# A nanobody against bacterial glutaredoxin, step by step

The surface of bacterial glutaredoxin covered by this nanobody ran from the end of a helix through a loop, along a beta strand and onto further helices. It offered a mix of hydrophobic side chains, charged groups and exposed backbone. All structures and outcomes here were computational predictions, and none came from an assay.

Target sequence: MSQTAKVTMVKKNPCPYCERAMTFFENRGVKVDLIDLTGKPDELMEWKTRTGWMTVPIIMIGDKLIGGYTDLKALDEEGTLDALLKG

Starting nanobody: EVQLVESGGGVVQPGGSLRLSCAASGFTLIYKLMSWVRQAPGKGPEWVSRIVGVRPQTYYADSVKGRFTISRDNSKNTLYLQMNSLRPEDTALYYCARWDVLDESIDSSSQGTLVTVSS

Here is the predicted structure of the unmutated complex.
Amino acid sequence: MSQTAKVTMVKKNPCPYCERAMTFFENRGVKVDLIDLTGKPDELMEWKTRTGWMTVPIIMIGDKLIGGYTDLKALDEEGTLDALLKG
Amino acid sequence: EVQLVESGGGVVQPGGSLRLSCAASGFTLIYKLMSWVRQAPGKGPEWVSRIVGVRPQTYYADSVKGRFTISRDNSKNTLYLQMNSLRPEDTALYYCARWDVLDESIDSSSQGTLVTVSS
């Protein structure tokens, strides 16, 4: 798998869906730029407001907002995720 | 080239309905935070509704909740705003906008379509 797009994930702890997303990317050999905002509620709210996505994880591939773990899984099941990772 | 082309504006009586369309080209709509914005005469711009995410989440300004519905058709790469129970205060220029979430700014917008609600 060739990955040229930057994958960004905003998370906090605890967050079971964040862990599922991290495991998903790890199993595929995908590098993730992790932004861990545990204990930083103001900064997390700024990310939620900036993106319009109000739950964690917030997943971006390049400049594209994917959403959360279930959205990531849906893209993979549709067969479109690999193209997004190539940029 | 990124383009947003809106349509569907016009004159309607109070209580009426209109459906605005915004056809997008040069990018895939579903991966961007998209919004409808309106600007009444002599006022600054006011966000009306936002849609984000591949399984979308939608948001509405309090002034339009329950009357307006944002949606999109992925096969047509087109954003919609269904406006019901229109009131004179909804009179404005309506345009759709794409947000750059990294720069926190509108990076593309349509020219706008006038909606006039009057008897």

Residues were numbered sequentially along each chain, without an antibody numbering scheme. At each step, a script applied one or more substitutions to the best design so far, and the variant was ranked against that design. Most fell in or near the nanobody's binding loops, CDR1, CDR2 and CDR3. The starting design could not be placed on the target with confidence.

## CDR1 at the strand, CDR2 at the target's loop

Step 1 made K32→Y in CDR1, for a large predicted gain. The nanobody now took up a defined position, with Y32 hydrogen bonding to target D63 and resting against target D63 and K64. Tyrosine probably suited this turn into the strand because it offers both a broad ring and a polar tip. Y32 was carried forward.

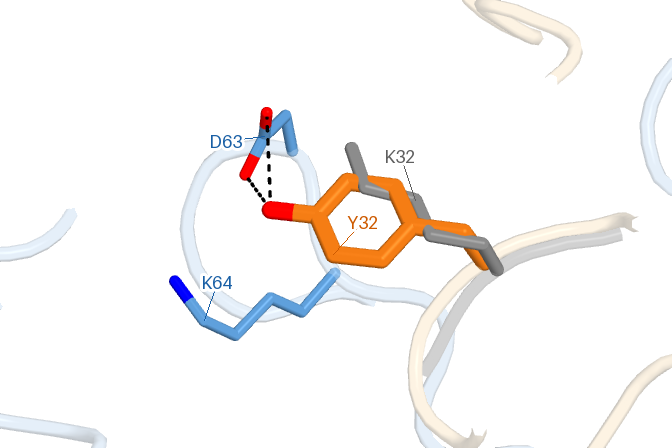
K32→Y beside target D63 and K64, with the old side chain in gray, the new one in orange and the target's residues in blue. The close-ups each come from a single predicted structure, whose polar contacts are dashed; a bond that most other predictions lack is treated as absent in the text.

With Q57→R in CDR2, step 2 increased predicted affinity. Both side chains lay against target W53, so the local contacts did not explain the difference, although arginine's flat, charged end often sits well on an aromatic ring. Nearby, binder R55 gained a salt bridge with target D71, which may have contributed. R57 was kept.

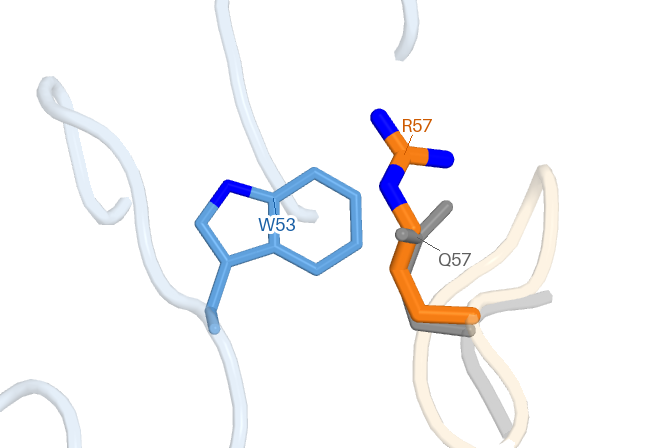
Q57→R next to target W53.

Step 3 combined Y32→V, L33→D and R57→K, and the variant ranked far lower. It had no reliable placement on the target. The substitutions removed the ring beside target D63 and K64, replaced the arginine at target W53, and put a charge where leucine had grazed target T51 and G52. Any of these could have been responsible, and none was kept.

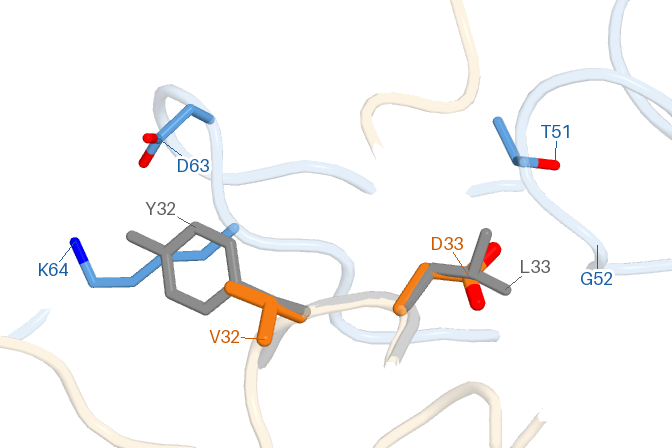
Y32→V and L33→D laid onto the earlier design's pose, with target T51, G52, D63 and K64.

Step 4 tried Y31→F, L33→R and R57→K, giving a large predicted loss. Again the binding position was uncertain. In the best design so far, binder Y31 had touched target K64, I66 and L84 while its backbone hydrogen bonded to that of target L65. Phenylalanine lacks only the hydroxyl, but its effect could not be separated from those of the other substitutions.

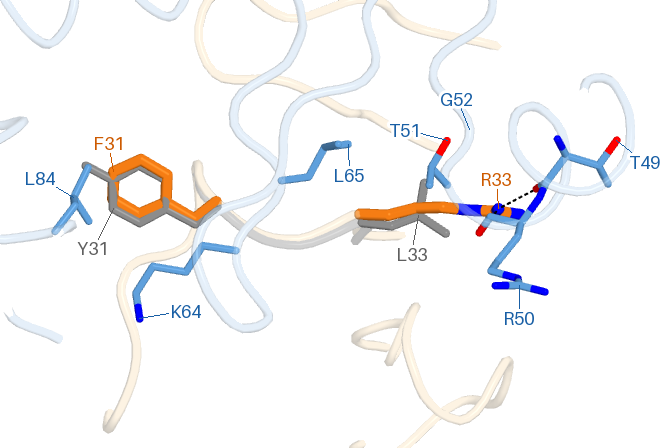
Y31→F and L33→R among target T49, R50, T51, G52, K64, L65 and L84.

## CDR3 at the helix, and the turn of CDR2

In step 5, E104→G in CDR3 outperformed the best design so far by a wide margin in silico. The glutamate had leaned on target R50 and formed a salt bridge with it, but it also sat close to the negative charge of target E46. Glycine only brushed target R50, and binder L102 gained contact with target W47. Relief from repulsion, or a more flexible loop, may have outweighed the missing salt bridge. G104 was carried forward.

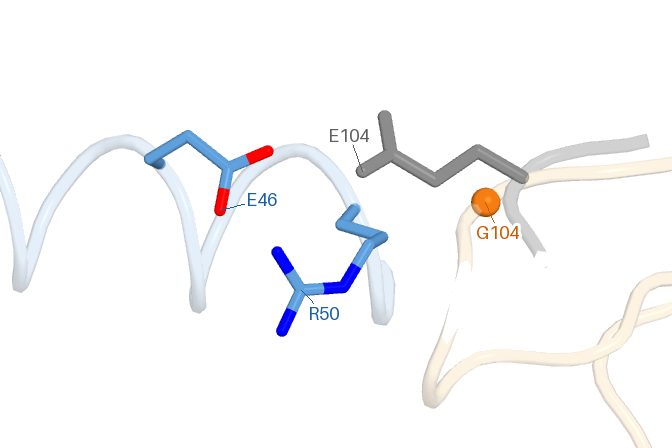
E104→G near target E46 and R50.

Step 6, P56→G in CDR2, left predicted affinity about the same. Neither residue touched the target consistently. Binder V54 and R55 gained backbone hydrogen bonds with target I66 and D71, respectively, while binder Y59 lost its hold on target G52 and binder L102 left target W47. These shifts may have cancelled out, and proline stayed.

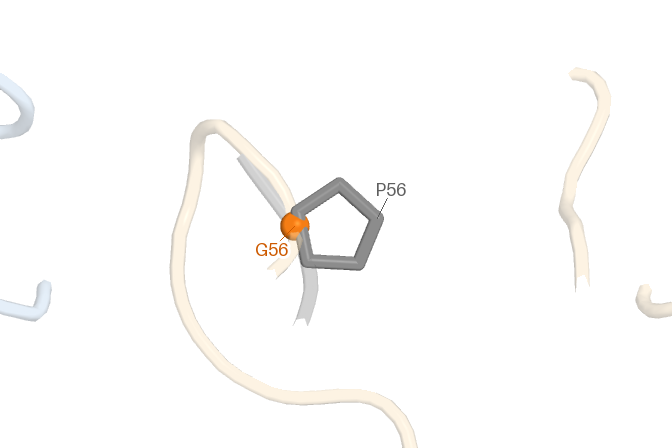
P56→G, with no target residue close enough to be drawn.

## Along the target's strand and around its edges

Step 7 introduced Y31→V, and predicted affinity decreased sharply. Valine still reached target K64 and L84, but the backbone hydrogen bond with target L65 was gone. Binder V101 also lost its bond to target R50, and binder D100 came near the like charge of target D63. A short, branched side chain may have seated CDR1 differently, with effects across the interface.

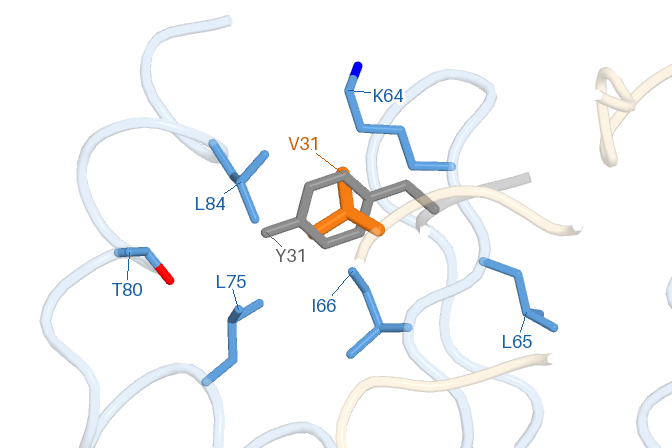
Y31→V facing target K64, L65, I66, L75, T80 and L84.

The step 8 variant, carrying Y31→M, R55→Y and L102→M, underperformed heavily in silico. No dependable complex emerged. Besides changing position 31, it removed the arginine that had hydrogen bonded to target T70 and paired with target D71, along with the leucine that had rested on target W47. This step alone could not apportion the loss.

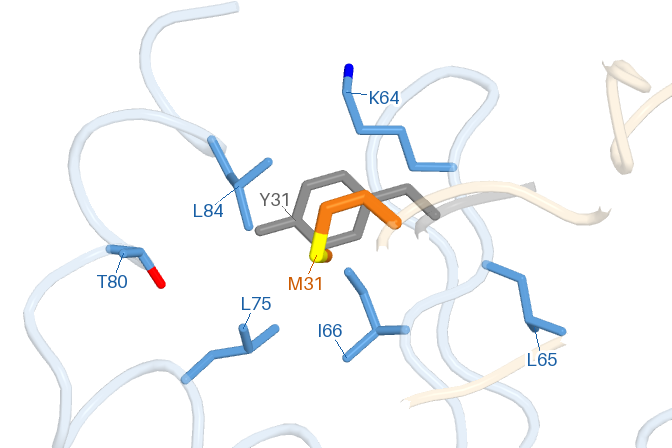
Y31→M with target K64, L65, I66, L75, T80 and L84.

Step 9 made Y31→Q alone and ranked far lower. Where tyrosine had nestled against target K64 and L84, glutamine left the nanobody without a convincing position. A flexible, polar amide was probably a poor replacement for a ring on this largely hydrophobic patch, and Y31 remained.

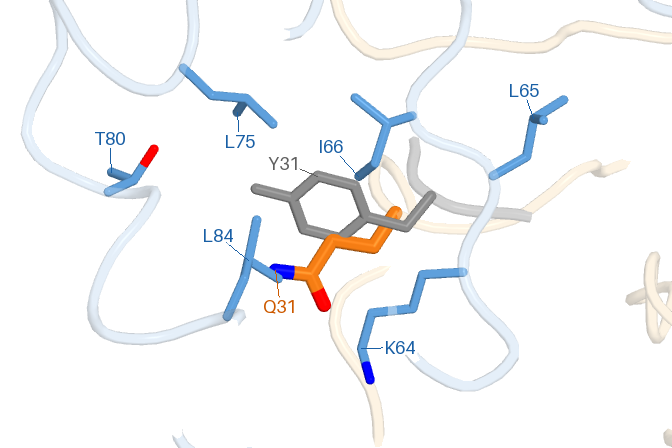
Y31→Q beside target K64, L65, I66, L75, T80 and L84.

Step 10 restored a starting residue with Y32→K, producing a predicted loss. Lysine formed a salt bridge with target D63 and a hydrogen bond to its backbone, but gave up tyrosine's close fit against target D63 and K64. Covering that surface seemed to be worth more than an ion pair, which must compete with water. Unlike the start, this variant had a defined position, perhaps supported by binder R57 and G104.

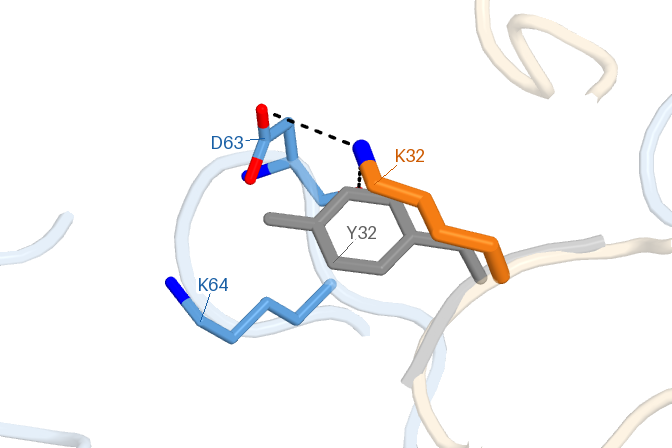
Y32→K at target D63 and K64.

D107→Y, late in CDR3, made no appreciable difference to the ranking in step 11. Neither side chain held a lasting contact with the target. Elsewhere, binder R98 gained a salt bridge with target D63, and binder Y59 no longer rested against target G52. The substitution was not adopted at this step.

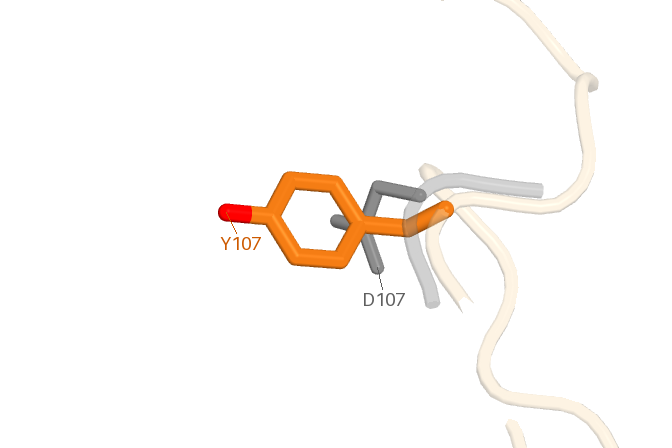
D107→Y, with no target residue near enough to show.

Step 12 tested Y31→M by itself, and the result was a large predicted loss. The complex could no longer be modelled reliably, so this substitution alone was enough to produce the kind of loss seen in step 8. Methionine is hydrophobic but slender and flexible, suggesting that the patch at target K64 and L84 called for tyrosine's shape as well as a nonpolar surface.

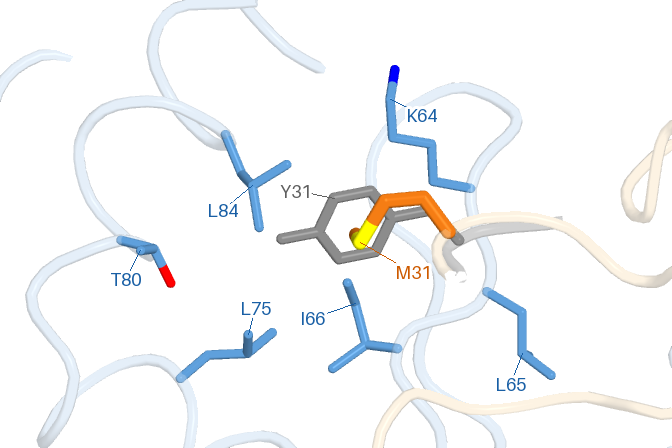
Y31→M shown against target K64, L65, I66, L75, T80 and L84.

## The target's loop and its flanking helices

In step 13, G53→Y in CDR2 decreased predicted affinity. Glycine had only skimmed target W53 and L65. Tyrosine spread across target T51 to W53 and L65 to G67, and hydrogen bonded to the backbone of target T51. However, binder V52 lost contact with target G52, and binder L102 lost its backbone bond to target R50. The ring may have made its contacts by displacing its neighbours, and glycine was retained.

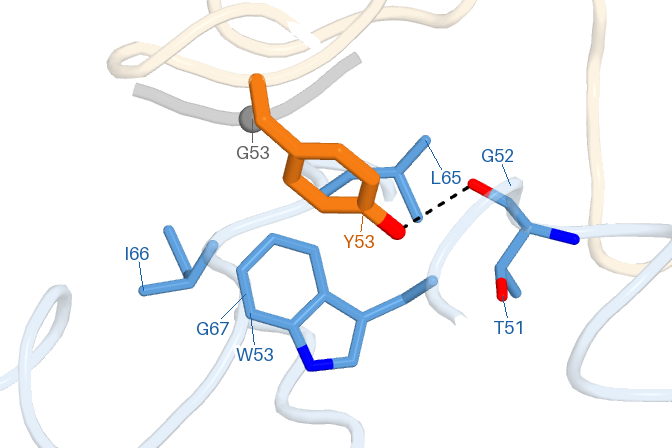
G53→Y amid target T51, G52, W53, L65, I66 and G67.

Step 14 made D103→S in CDR3 and ranked about level with the best design so far. Both residues had only a glancing contact with target R50. Binder L102 lost its backbone hydrogen bond to that arginine at no evident cost. The aspartate's charge appeared to contribute little, though serine was not carried forward.

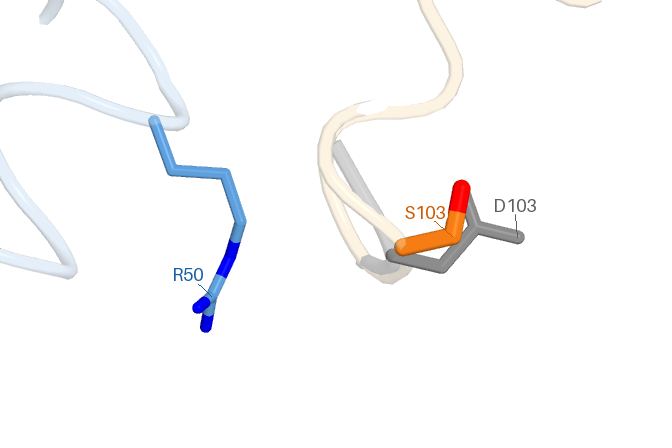
D103→S near target R50.

Step 15 brought together I30→R, D103→R and D107→Y for a predicted gain. Binder I30 had lightly touched target L65, whereas R30 formed a salt bridge with E78 on a target helix. Binder position 103 still just grazed target R50, and position 107 made no persistent contact. Binder V54 settled against target I66 with a backbone hydrogen bond, and binder R55 gained a backbone bond to target D71, while packing at target G52 and W47 was reduced.

The new salt bridge was a plausible contributor, especially since D107→Y alone had been neutral, but neither arginine was tested separately. All three substitutions were carried forward.

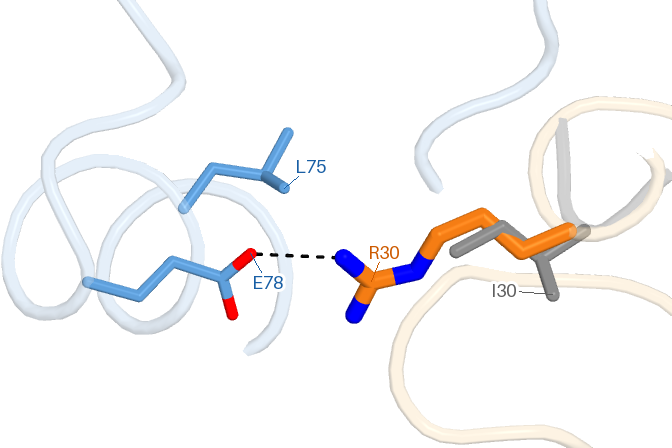
I30→R with target L75 and E78.

The step 16 variant, G53→A, underperformed in silico. Glycine had made faint contact with target W53, L65 and I66, while alanine pressed against target W53. Binder R57 lost its hydrogen bond and packing with target T55, and binder Y59 parted from target M54. Since both a methyl group and a large ring ranked lower here, the position probably needed glycine's small size or backbone freedom.

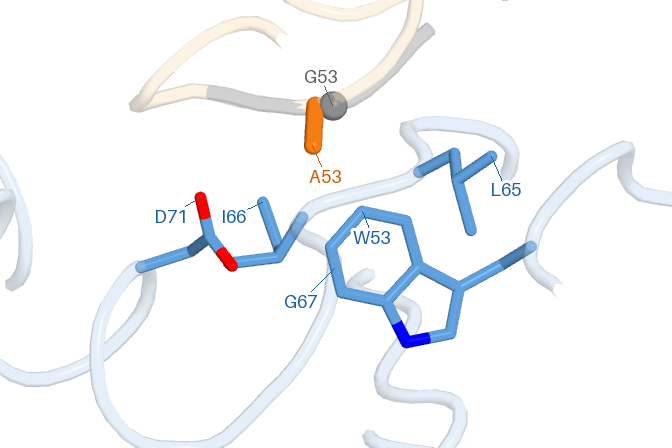
G53→A among target W53, L65, I66, G67 and D71.

Step 17 applied T28→D, V52→N and S105→G, and predicted affinity decreased. Binder positions 28 and 105 had no stable contacts before or after. Binder V52 had lain against target G52 and L65; asparagine hydrogen bonded to the backbone of target T51 and G52 and touched target W53 and L65. As in step 16, binder R57 and Y59 let go of target T55 and M54. Accommodating a polar group may have shifted CDR2, but the substitutions were not tested apart, and none was kept.

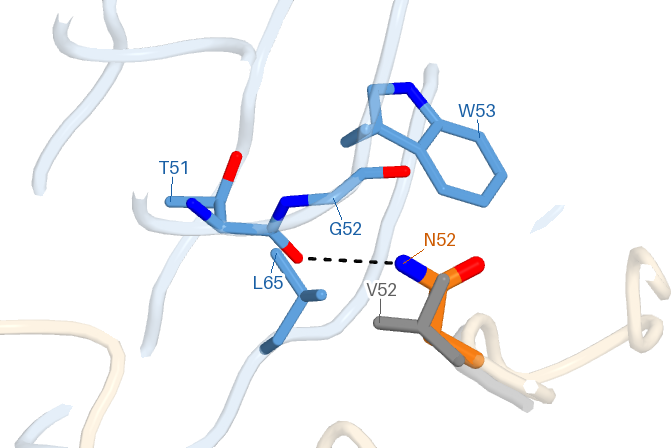
V52→N beside target T51, G52, W53 and L65.

Step 18 made R50→T on the nanobody, at the base of CDR2, with essentially no change in predicted affinity. The arginine had only brushed target T49 and G52, and threonine made no regular contact. Binder L33 gained packing against target T51 as binder R57 lost it against target T55. The position seemed peripheral, and the arginine stayed.

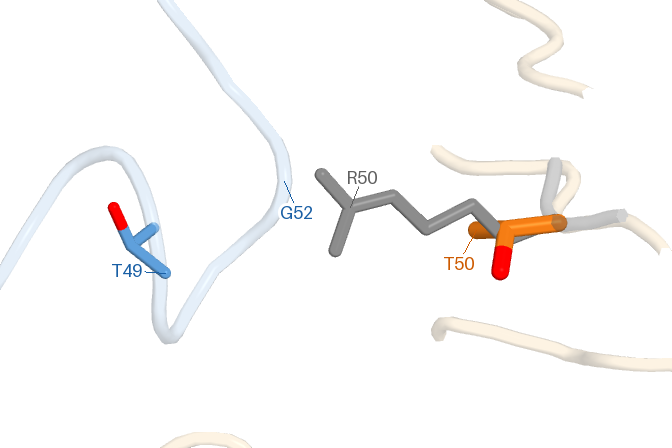
Binder R50→T near target T49 and G52.

## The whole interface

The best design overall was the one from step 15. It carried I30→R, K32→Y, Q57→R, D103→R, E104→G and D107→Y, ranked far higher than the start, and had a confidently predicted interface.

Final nanobody: EVQLVESGGGVVQPGGSLRLSCAASGFTLRYYLMSWVRQAPGKGPEWVSRIVGVRPRTYYADSVKGRFTISRDNSKNTLYLQMNSLRPEDTALYYCARWDVLRGSIYSSSQGTLVTVSS

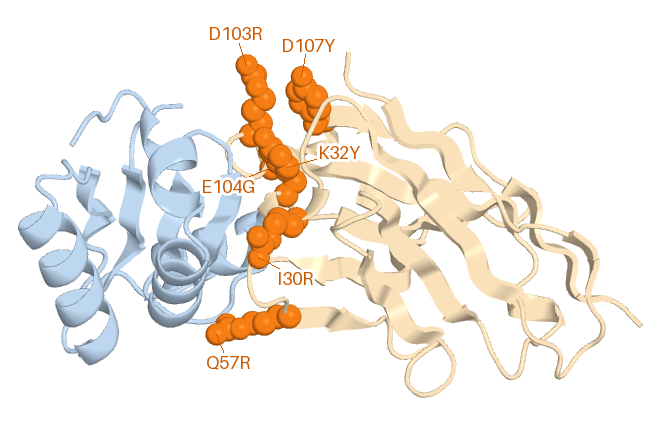
The final complex, with the target in pale blue, the binder in pale orange and the side chains that differ from the start as orange spheres.

The predictions most clearly favored tyrosines at binder positions 31 and 32. Y31 covered target K64 and L84 while pairing its backbone with target L65, and Y32 lay over target D63 and K64. Beside them, binder R30 supplied a positive charge for target E78, although its benefit was never isolated.

In and around CDR2, the favored design had glycine at 53 between compact hydrophobic valines, with V52 on target L65 and V54 on target I66. Longer side chains able to both pack and hydrogen bond lay beyond them: binder R55 at target T70 and D71, R57 at target W53 and T55, and Y59 at target G52 and M54. In CDR3, binder R98 paired with target D63, hydrophobic V101 and L102 covered target M60, and glycine was preferred to glutamate at 104. Several of these positions were never varied alone, so their roles rested on modelled contacts.

The predictions argued against valine, glutamine or methionine at binder position 31, lysine at 32, added bulk at 53, and an acidic side chain at 104 near target E46. They also favored judging a substitution by the whole interface, since a new salt bridge or hydrogen bond often came with lost packing and a lower rank.